Redesigning an antibody Fv against the ovochymase CUB domain

The target is a CUB domain of ovochymase from the sea squirt Halocynthia roretzi. The site combines a strand surface bearing aromatic side chains with loops rich in serine, charged and aromatic residues.

Target sequence: CGGVKFLNGTNGTFQTAGFPLAYEANLDCTWVIEVEDGYKVRLNFQQFSLESSSSCKYDWAMLYNGEFAFEAQRIDTLCGYDVKLEDIFESTSNVMRIDFHSDFSFNKQGFLAMYTAV

Starting Fv: VH: QVQLVESGGGVVRPGRSLRLSCAASGFTFSKYNFNWVRQAPGKGLEWVAYIFKNGVIKYYRDSVKGRFTISRDDSKNTLYLQMNSLRTEDTAVYYCARWVYNFDRDTGQELAFDVWGLGTTVTVSS VL: DIVMTQSPLSLSVTPGEPASISCRSSQSLLSDNGINYLDWYLQKPGHSPQLLIYLASNRFSGVPDRFSGSGSGTEYTLKISRVEAEDVGVYYCMQVLEWPDTFGQGTKLEIK

Predicted starting complex, target first:
């Protein structure tokens, strides 16, 4: 973490560092997924466990349309245990950005994410 | 010496605008999140706005959403609060504050430093 | 929004005697991680607020050991074992579990 990891292809996976072991505190991690022009990025999580808060105040994953973290392009903010395999997140273009932030290290596994071009 | 100093307060009529500044020194400004907290005359403390270290993630109390904008300029070590469409109920002393709650095992002994400025007074009256 | 309710709202204490201030939240501030997300602040007359206790029971650096915090869930207490003249001011509890951060009404402590 600390930089941007670029991902491509028609499908793939990515995960928090050390998954399925607990993620570390004070992380700032970014993934940018670019699929073929004319397709969208579809993202879901095989596993998702971040520190829980109703407003995702301290640990979170934020999803964005496009390469940049513009507030108007934010798709969702995720934390806790309620993100399930059947929850689908889609970009509006062929690029999606995922930012992960942690303030805490309380034995939460983090996530394993999958994406596909659709 | 960790320090926050607010400026930009004043007396204005309802509907006008003011921009508050909070100049920081003595620490690495870009590593911290910041808040504005206000206190109406004779009243208690009220949280107003928050900005995350990336300058993008922001939260506001409902009564100021759409009227106030928190921002930061890390190159100048300065936090801002742009206050538009001011109302009489916005009359208060405005404090900038640094809050960090950190239980990280790697930095786990570094407590959130609760650093408050001295405050700047905003009076909105007709 | 989480409503924070302090009791008493005003307190007069003879120097050297103990004081106790209660803070109740409209919902639990205890997270699954075992942390109680409640801070205590003191605002001395004419000054900006200062942190006393963070996360229910942890004394901030430089705060005298006569100050202590306790509690869990929805009920929290700040105690001063022996009140001194410099302890005069308004005490606030604040929840930091979720936005918006919310303060109690304040408890004014005076010396008699």
């Amino acid at each position: 973490c600390g930089g941007v990891k670029f991902l491509n292809g028609t499908n793939g996976t990515f995960q928090t560092a050390g998954f399925p072991l607990a993620y570390e505190a004070n992380l700032d991690c970014t993934w940018v997924i670019e699929v073929e022009d004319g397709y969208k990025v579809r993202l879901n999580f095989q596993q998702f466990s971040l520190e829980s808060s109703s407003s995702c105040k301290y640990d979170w994953a934020m999803l964005y349309n496009g390469e940049f973290a513009f507030e108007a392009q934010r798709i969702d903010t995720l934390c806790g245990y309620d993100v399930k395999l059947e929850d689908i997140f889609e970009s509006t273009s062929n690029v999606m950005r995922i930012d992960f932030h942690s303030d805490f290290s309380f034995n939460k596994q983090g996530f394993l994410a999958m994406y596909t071009a659709v | 010496q960790v320090q926050l100093v607010e400026s930009g307060g004043g007396v204005v009529r309802p509907g006008r605008s003011l921009r508050l500044s909070c100049a920081a020194s003595g620490f690495t400004f870009s590593k911290y999140n910041f808040n504005w907290v206000r206190q109406a005359p004779g009243k208690g403390l009220e949280w107003v706005a928050y900005i995350f270290k990336n300058g993008v993630i922001k939260y506001y109390r409902d009564s100021v959403k759409g009227r106030f904008t928190i921002s930061r300029d890390d190159s100048k070590n300065t936090l801002y609060l742009q206050m538009n469409s001011l109302r009489t109920e916005d009359t208060a002393v405005y404090y900038c504050a640094r809050w960090v709650y950190n239980f990280d095992r790697d930095t786990g002994q570094e407590l959130a430093f609760d650093v408050w400025g001295l405050g700047t007074t905003v009076t909105v009256s007709s | 929004d989480i409503v924070m309710t302090q009791s008493p709202l005003s307190l007069s204490v003879t120097p050297g005697e103990p004081a106790s201030i209660s803070c109740r939240s409209s919902q639990s501030l205890l997270s699954d991680n075992g942390i109680n997300y409640l801070d205590w602040y003191l605002q001395k007359p004419g000054h900006s607020p200062q942190l006393l206790i963070y996360l229910a029971s942890n004394r901030f650096s430089g705060v005298p050991d006569r100050f202590s915090g306790s509690g869990s869930g929805t009920e929290y207490t700040l105690k001063i074992s022996r009140v001194e003249a410099e302890d005069v001011g308004v005490y606030y509890c604040m929840q930091v579990l979720e936005w918006p951060d919310t303060f109690g009404q304040g408890t004014k402590l005076e010396i008699k």

Numbering is sequential along each chain. Binder residues always carry VH or VL, and unlabelled residues belong to the target. All structures and outcomes here are computed rather than measured, so real binding may differ.

1. VH I57V trims a CDR-H2 isoleucine that rests on Trp60 and Met62. Predicted binding improves, and this design becomes the parent sequence. Valine keeps both contacts, while VH Val56 meets Ala69, VH Leu111 meets Tyr58 and VL Asn33 stops packing against Glu51. The smaller side chain may let the Fv settle more comfortably.

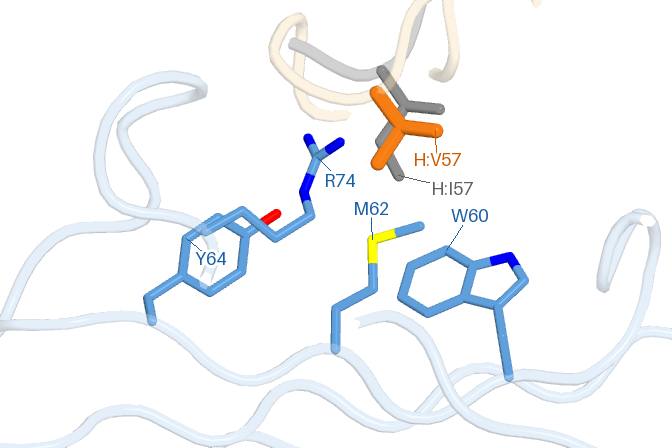
VH I57V beside Trp60, Met62, Tyr64 and Arg74, with the old side chain gray, the new one orange and target residues blue. Dashes in these pictures mark polar contacts in a single prediction; the text goes by what most predictions agree on, which may be fewer bonds.

2. VH F103L replaces a CDR-H3 ring that lies against Ala25. The mutation leaves predicted affinity about the same, so the parent sequence stays. Leucine touches Ala25, Asp103 and Phe104, and VL Asn33 leans on Glu51 again, but these added contacts bring no clear benefit.

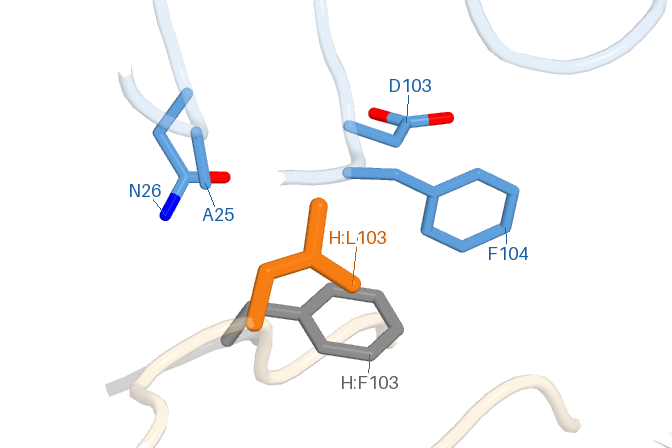
VH F103L near Ala25, Asn26, Asp103 and Phe104.

3. VH L111W + VL L97W + VL W99D changes three residues around one target loop. VH Leu111 sits against Tyr58, VL Leu97 grazes Lys57 and Tyr58, and VL Trp99 lies on Lys57. The predicted verdict is greatly reduced binding, and the design is dropped. The Fv cannot be placed reliably. Crowding by two new tryptophans or loss of the ring on Lys57 could be responsible.

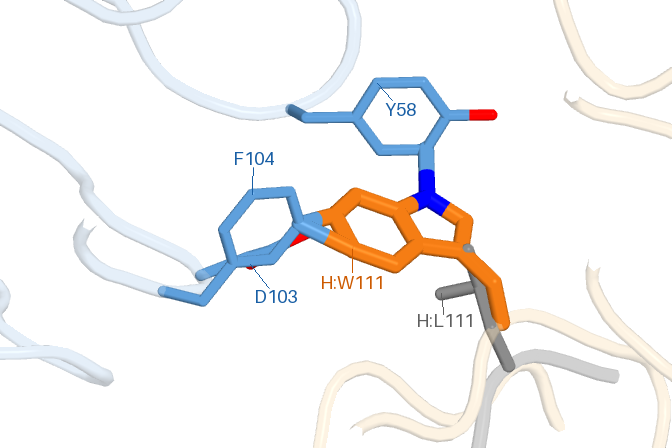
VH L111W with Tyr58, Asp103 and Phe104.

4. VL W99M changes only the CDR-L3 tryptophan on Lys57. Relative to the parent sequence, it makes the modelled interaction far weaker and is not kept. No dependable binding geometry emerges. Methionine is also hydrophobic, so the broad, rigid indole probably matters, as such rings cradle lysine side chains well. Losing it might also explain design 3.

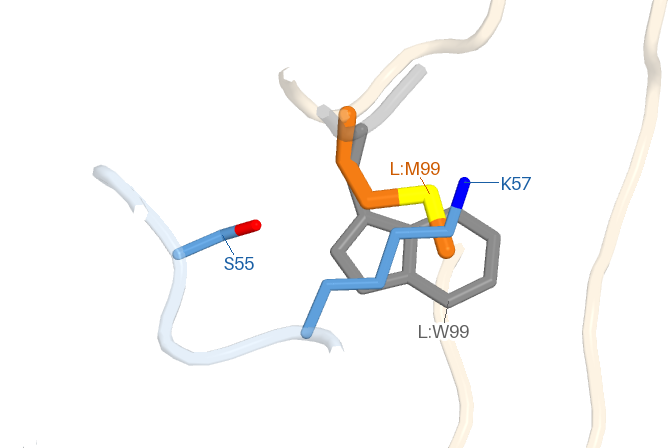
VL W99M next to Ser55 and Lys57.

5. VH F103S + VL V96W swaps the ring on Ala25 for serine and enlarges a CDR-L3 valine whose backbone hydrogen bonds to Lys57 and Tyr58. Predicted binding deteriorates sharply, and neither mutation is kept. The complex is too uncertain to read. Tryptophan may not fit where the backbone comes so close to the target, though its effect is not isolated.

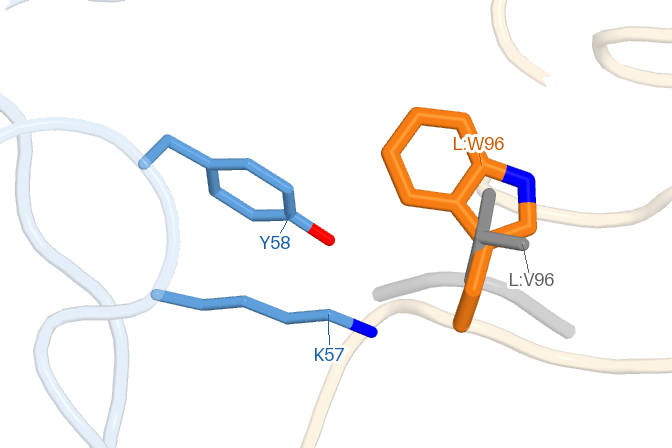
VL V96W beside Lys57 and Tyr58.

6. VH F52L replaces the CDR-H2 phenylalanine nestled against Trp60 and His101. The mutation severely compromises predicted affinity and is discarded. Leucine touches the same residues, so the contacts alone do not explain the drop. A flat aromatic ring plausibly fits these two target rings better than a branched side chain does.

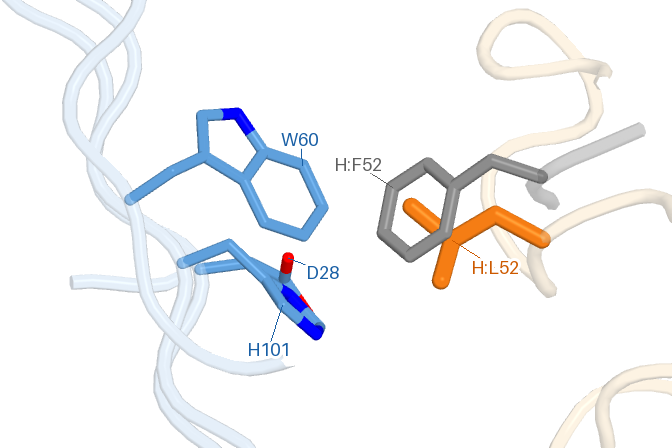
VH F52L with Asp28, Trp60 and His101.

7. VH K53S + VH Y59D + VH Y101W alters, in order, a lysine salt-bridged to Asp28, a tyrosine brushing Ser55 and Met62, and a tyrosine against Asp103. The computed verdict is much poorer binding, so the parent sequence stands. No trustworthy arrangement of the complex results. Removing a positive charge and adding a negative one may suit this acidic target badly, but the bulkier tryptophan could also contribute.

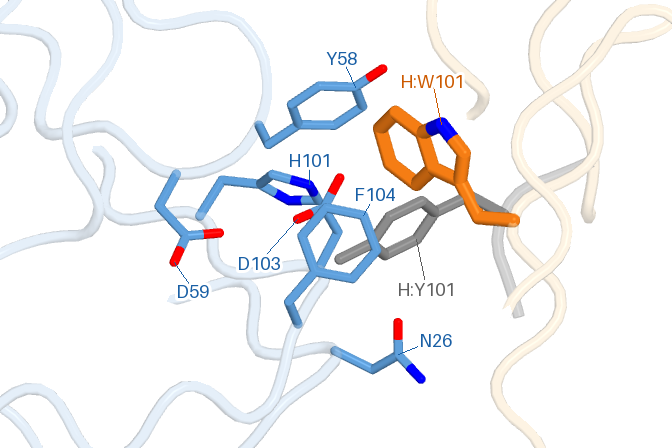
VH Y101W among Asn26, Tyr58, His101, Asp103 and Phe104.

8. VH Y59H changes just the tyrosine that skims Ser55 and Met62. The predicted interaction is neither clearly stronger nor weaker than that of the parent sequence, which is retained. Histidine makes no lasting target contact, suggesting that the tyrosine's light touch contributes little.

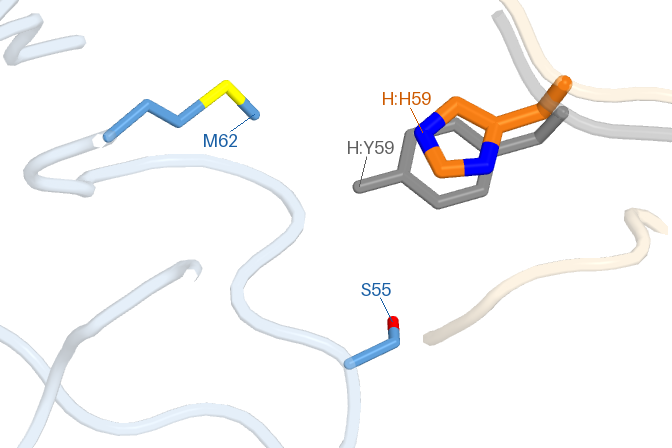
VH Y59H near Ser55 and Met62.

9. VH F103R + VH L111T + VL S31N replaces the ring on Ala25, the leucine on Tyr58 and a CDR-L1 serine that just reaches Glu51. Predicted binding remains comparable, and the mutations are not carried forward. VH Arg103 finds no steady partner, and VH Thr111 only grazes Tyr58 and Phe104. VL Asn31 hydrogen bonds to Glu51 and the Ser52 backbone, while VL Asn33 packs against Glu51. Gains in CDR-L1 may offset lost CDR-H3 packing.

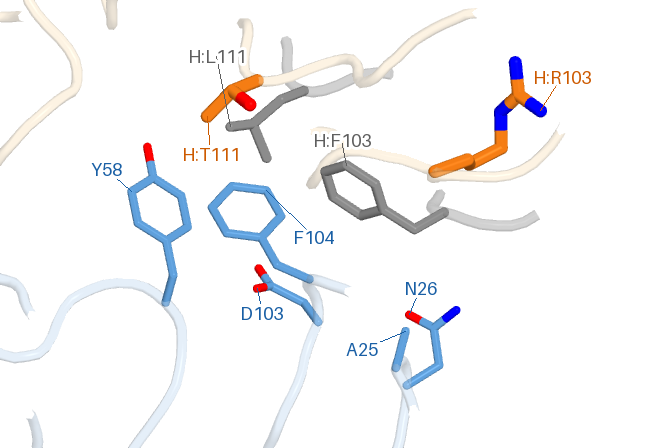
VH F103R + VH L111T with Ala25, Tyr58, Asp103 and Phe104.

10. VL Y37R + VL V96S changes a CDR-L1 tyrosine resting on Tyr58 and the valine whose backbone bonds to Lys57 and Tyr58. The pair boosts predicted affinity and enters the parent sequence. VL Arg37 still lies on Tyr58 and forms a salt bridge with Asp103. VL Ser96 keeps the backbone bonds and adds a hydrogen bond to Tyr58. Elsewhere, VL Asp32 engages Ser52, while VH Trp99 and VH Leu111 come off Tyr58. Better polar pairing is a likely reason, though neither mutation can be credited alone.

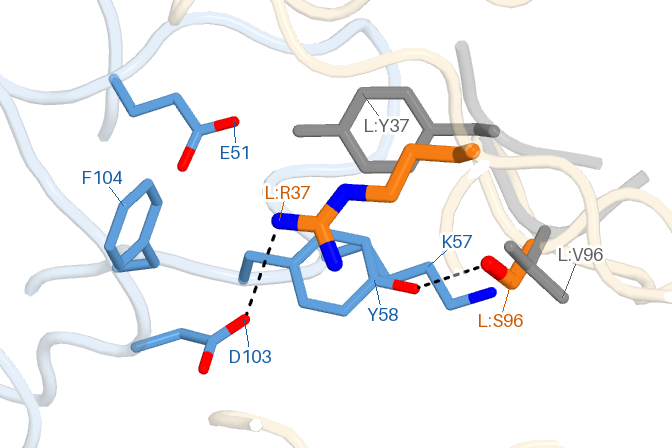
VL Y37R + VL V96S with Glu51, Lys57, Tyr58 and Asp103.

11. VH Y101N + VL D32N replaces a tyrosine that now lacks a steady partner and neutralizes a CDR-L1 aspartate. That aspartate sits against Glu51 and Ser52, hydrogen bonds to Tyr81 and the Ser52 backbone, and forms a salt bridge with Lys108. The predicted verdict is reduced binding, and the pair is set aside. VL Asn32 has only a hydrogen bond to Ser52, and VH Asn101 brushes Asn26, His101 and Asp103. VL Arg37 switches its salt bridge from Asp103 to Glu51, VH Trp99 returns to Tyr58, and VH Asn102 meets Asn26. Losing the aspartate's network probably outweighs the gains.

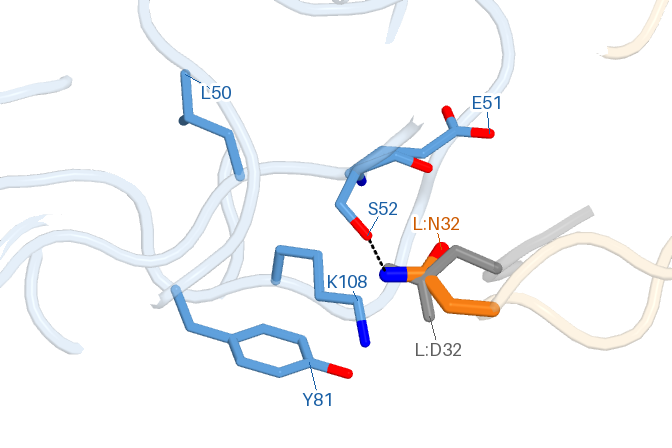
VL D32N beside Glu51, Ser52, Tyr81 and Lys108.

12. VL D32I puts a hydrophobic side chain in place of the same aspartate, the partner of Ser52, Tyr81 and Lys108. Relative to the parent sequence, the expected interaction is far weaker, and the mutation is rejected. Isoleucine merely rests on Ser52, although VH Leu111 picks up Phe104. Its side chain can form neither hydrogen bonds nor a salt bridge, which this polar spot appears to need.

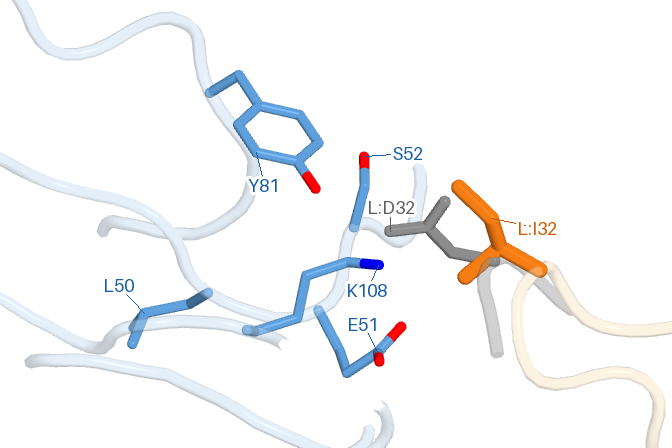
VL D32I with Glu51, Ser52, Tyr81 and Lys108.

13. VH N54P + VH Y59F + VL D32F changes an asparagine grazing Asp99, the tyrosine skimming Ser55 and Met62, and the aspartate paired with Lys108. Predicted binding deteriorates greatly, leaving the parent sequence in place. The Fv has no convincing placement. Loss of the aspartate fits designs 11 and 12 as a cause, but proline could also distort CDR-H2.

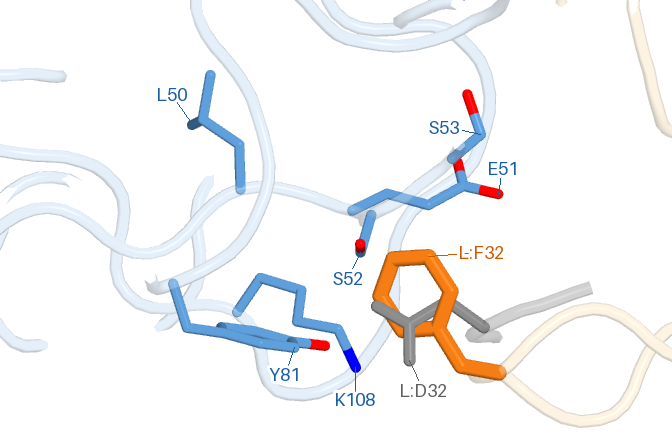
VL D32F laid onto the parent's pose, near Glu51, Ser52, Tyr81 and Lys108.

14. VH W99F + VH Y101N + VL N33S shrinks two CDR-H3 aromatics without steady target contacts, plus an asparagine that lies against Glu51 and hydrogen bonds to it and to the Phe104 backbone. The mutations boost predicted affinity and are kept. VH Phe99 rests on Tyr58, and VH Asn101 just reaches Asp103. VL Ser33 keeps the Glu51 bond, touches Ser105 and bonds to the Phe106 backbone. Nearby, VH Asn102 meets Asn26, VH Phe103 meets Phe104, and the VL Asp32 backbone bonds to Lys108. Smaller side chains may let both loops sit closer, but their shares are unknown, and VH Y101N also appears in design 11.

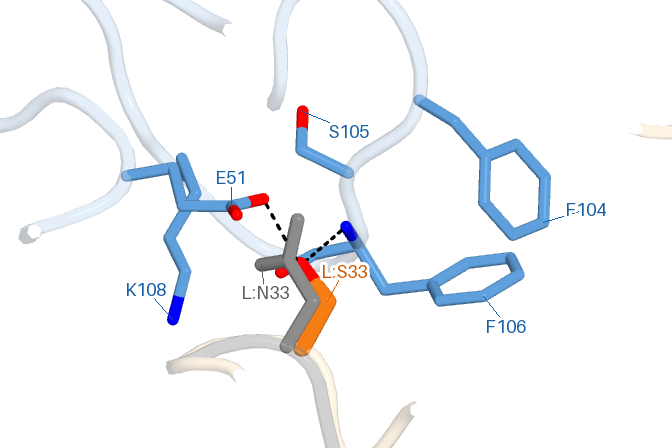
VL N33S among Glu51, Phe104, Ser105, Phe106 and Lys108.

Design 14 is the best overall, carrying VH I57V + VH W99F + VH Y101N + VL N33S + VL Y37R + VL V96S. It is predicted to bind far better than the starting Fv, with a confidently modelled interface.

Final Fv: VH: QVQLVESGGGVVRPGRSLRLSCAASGFTFSKYNFNWVRQAPGKGLEWVAYIFKNGVVKYYRDSVKGRFTISRDDSKNTLYLQMNSLRTEDTAVYYCARFVNNFDRDTGQELAFDVWGLGTTVTVSS VL: DIVMTQSPLSLSVTPGEPASISCRSSQSLLSDSGINRLDWYLQKPGHSPQLLIYLASNRFSGVPDRFSGSGSGTEYTLKISRVEAEDVGVYYCMQSLEWPDTFGQGTKLEIK

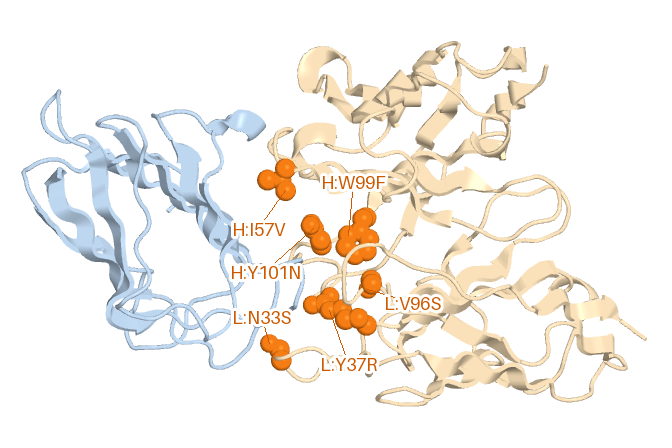
The whole final complex, with the target pale blue, the binder pale orange and side chains that differ from the start as orange spheres.

On the target's strands, the predictions favor an aromatic ring at VH 52 against Trp60 and His101, and a compact valine at VH 57 on Trp60 and Met62. In its loops, they favor tryptophan at VL 99 over Lys57, and aspartate at VL 32 to link Ser52, Tyr81 and Lys108. Single mutations support each of these choices.

Combined mutations suggest surrounding Tyr58 with VH Phe99, VL Arg37 and VL Ser96, and placing a small polar residue at VL 33 by Glu51. The VL Arg37 salt bridge is absent from the final model, so it may be dispensable. That model also pairs VH Lys53 with Asp28, VL Asp101 with Lys57, and VL Glu98 with Ser54 and Ser55, though none of these is tested alone. VH 59 and VH 103 tolerate some substitutions.

The predictions argue against trading the rings at VH 52 or VL 99 for nonaromatic side chains, against removing the charge at VL 32 and, less certainly, against adding bulky tryptophans around Lys57 and Tyr58.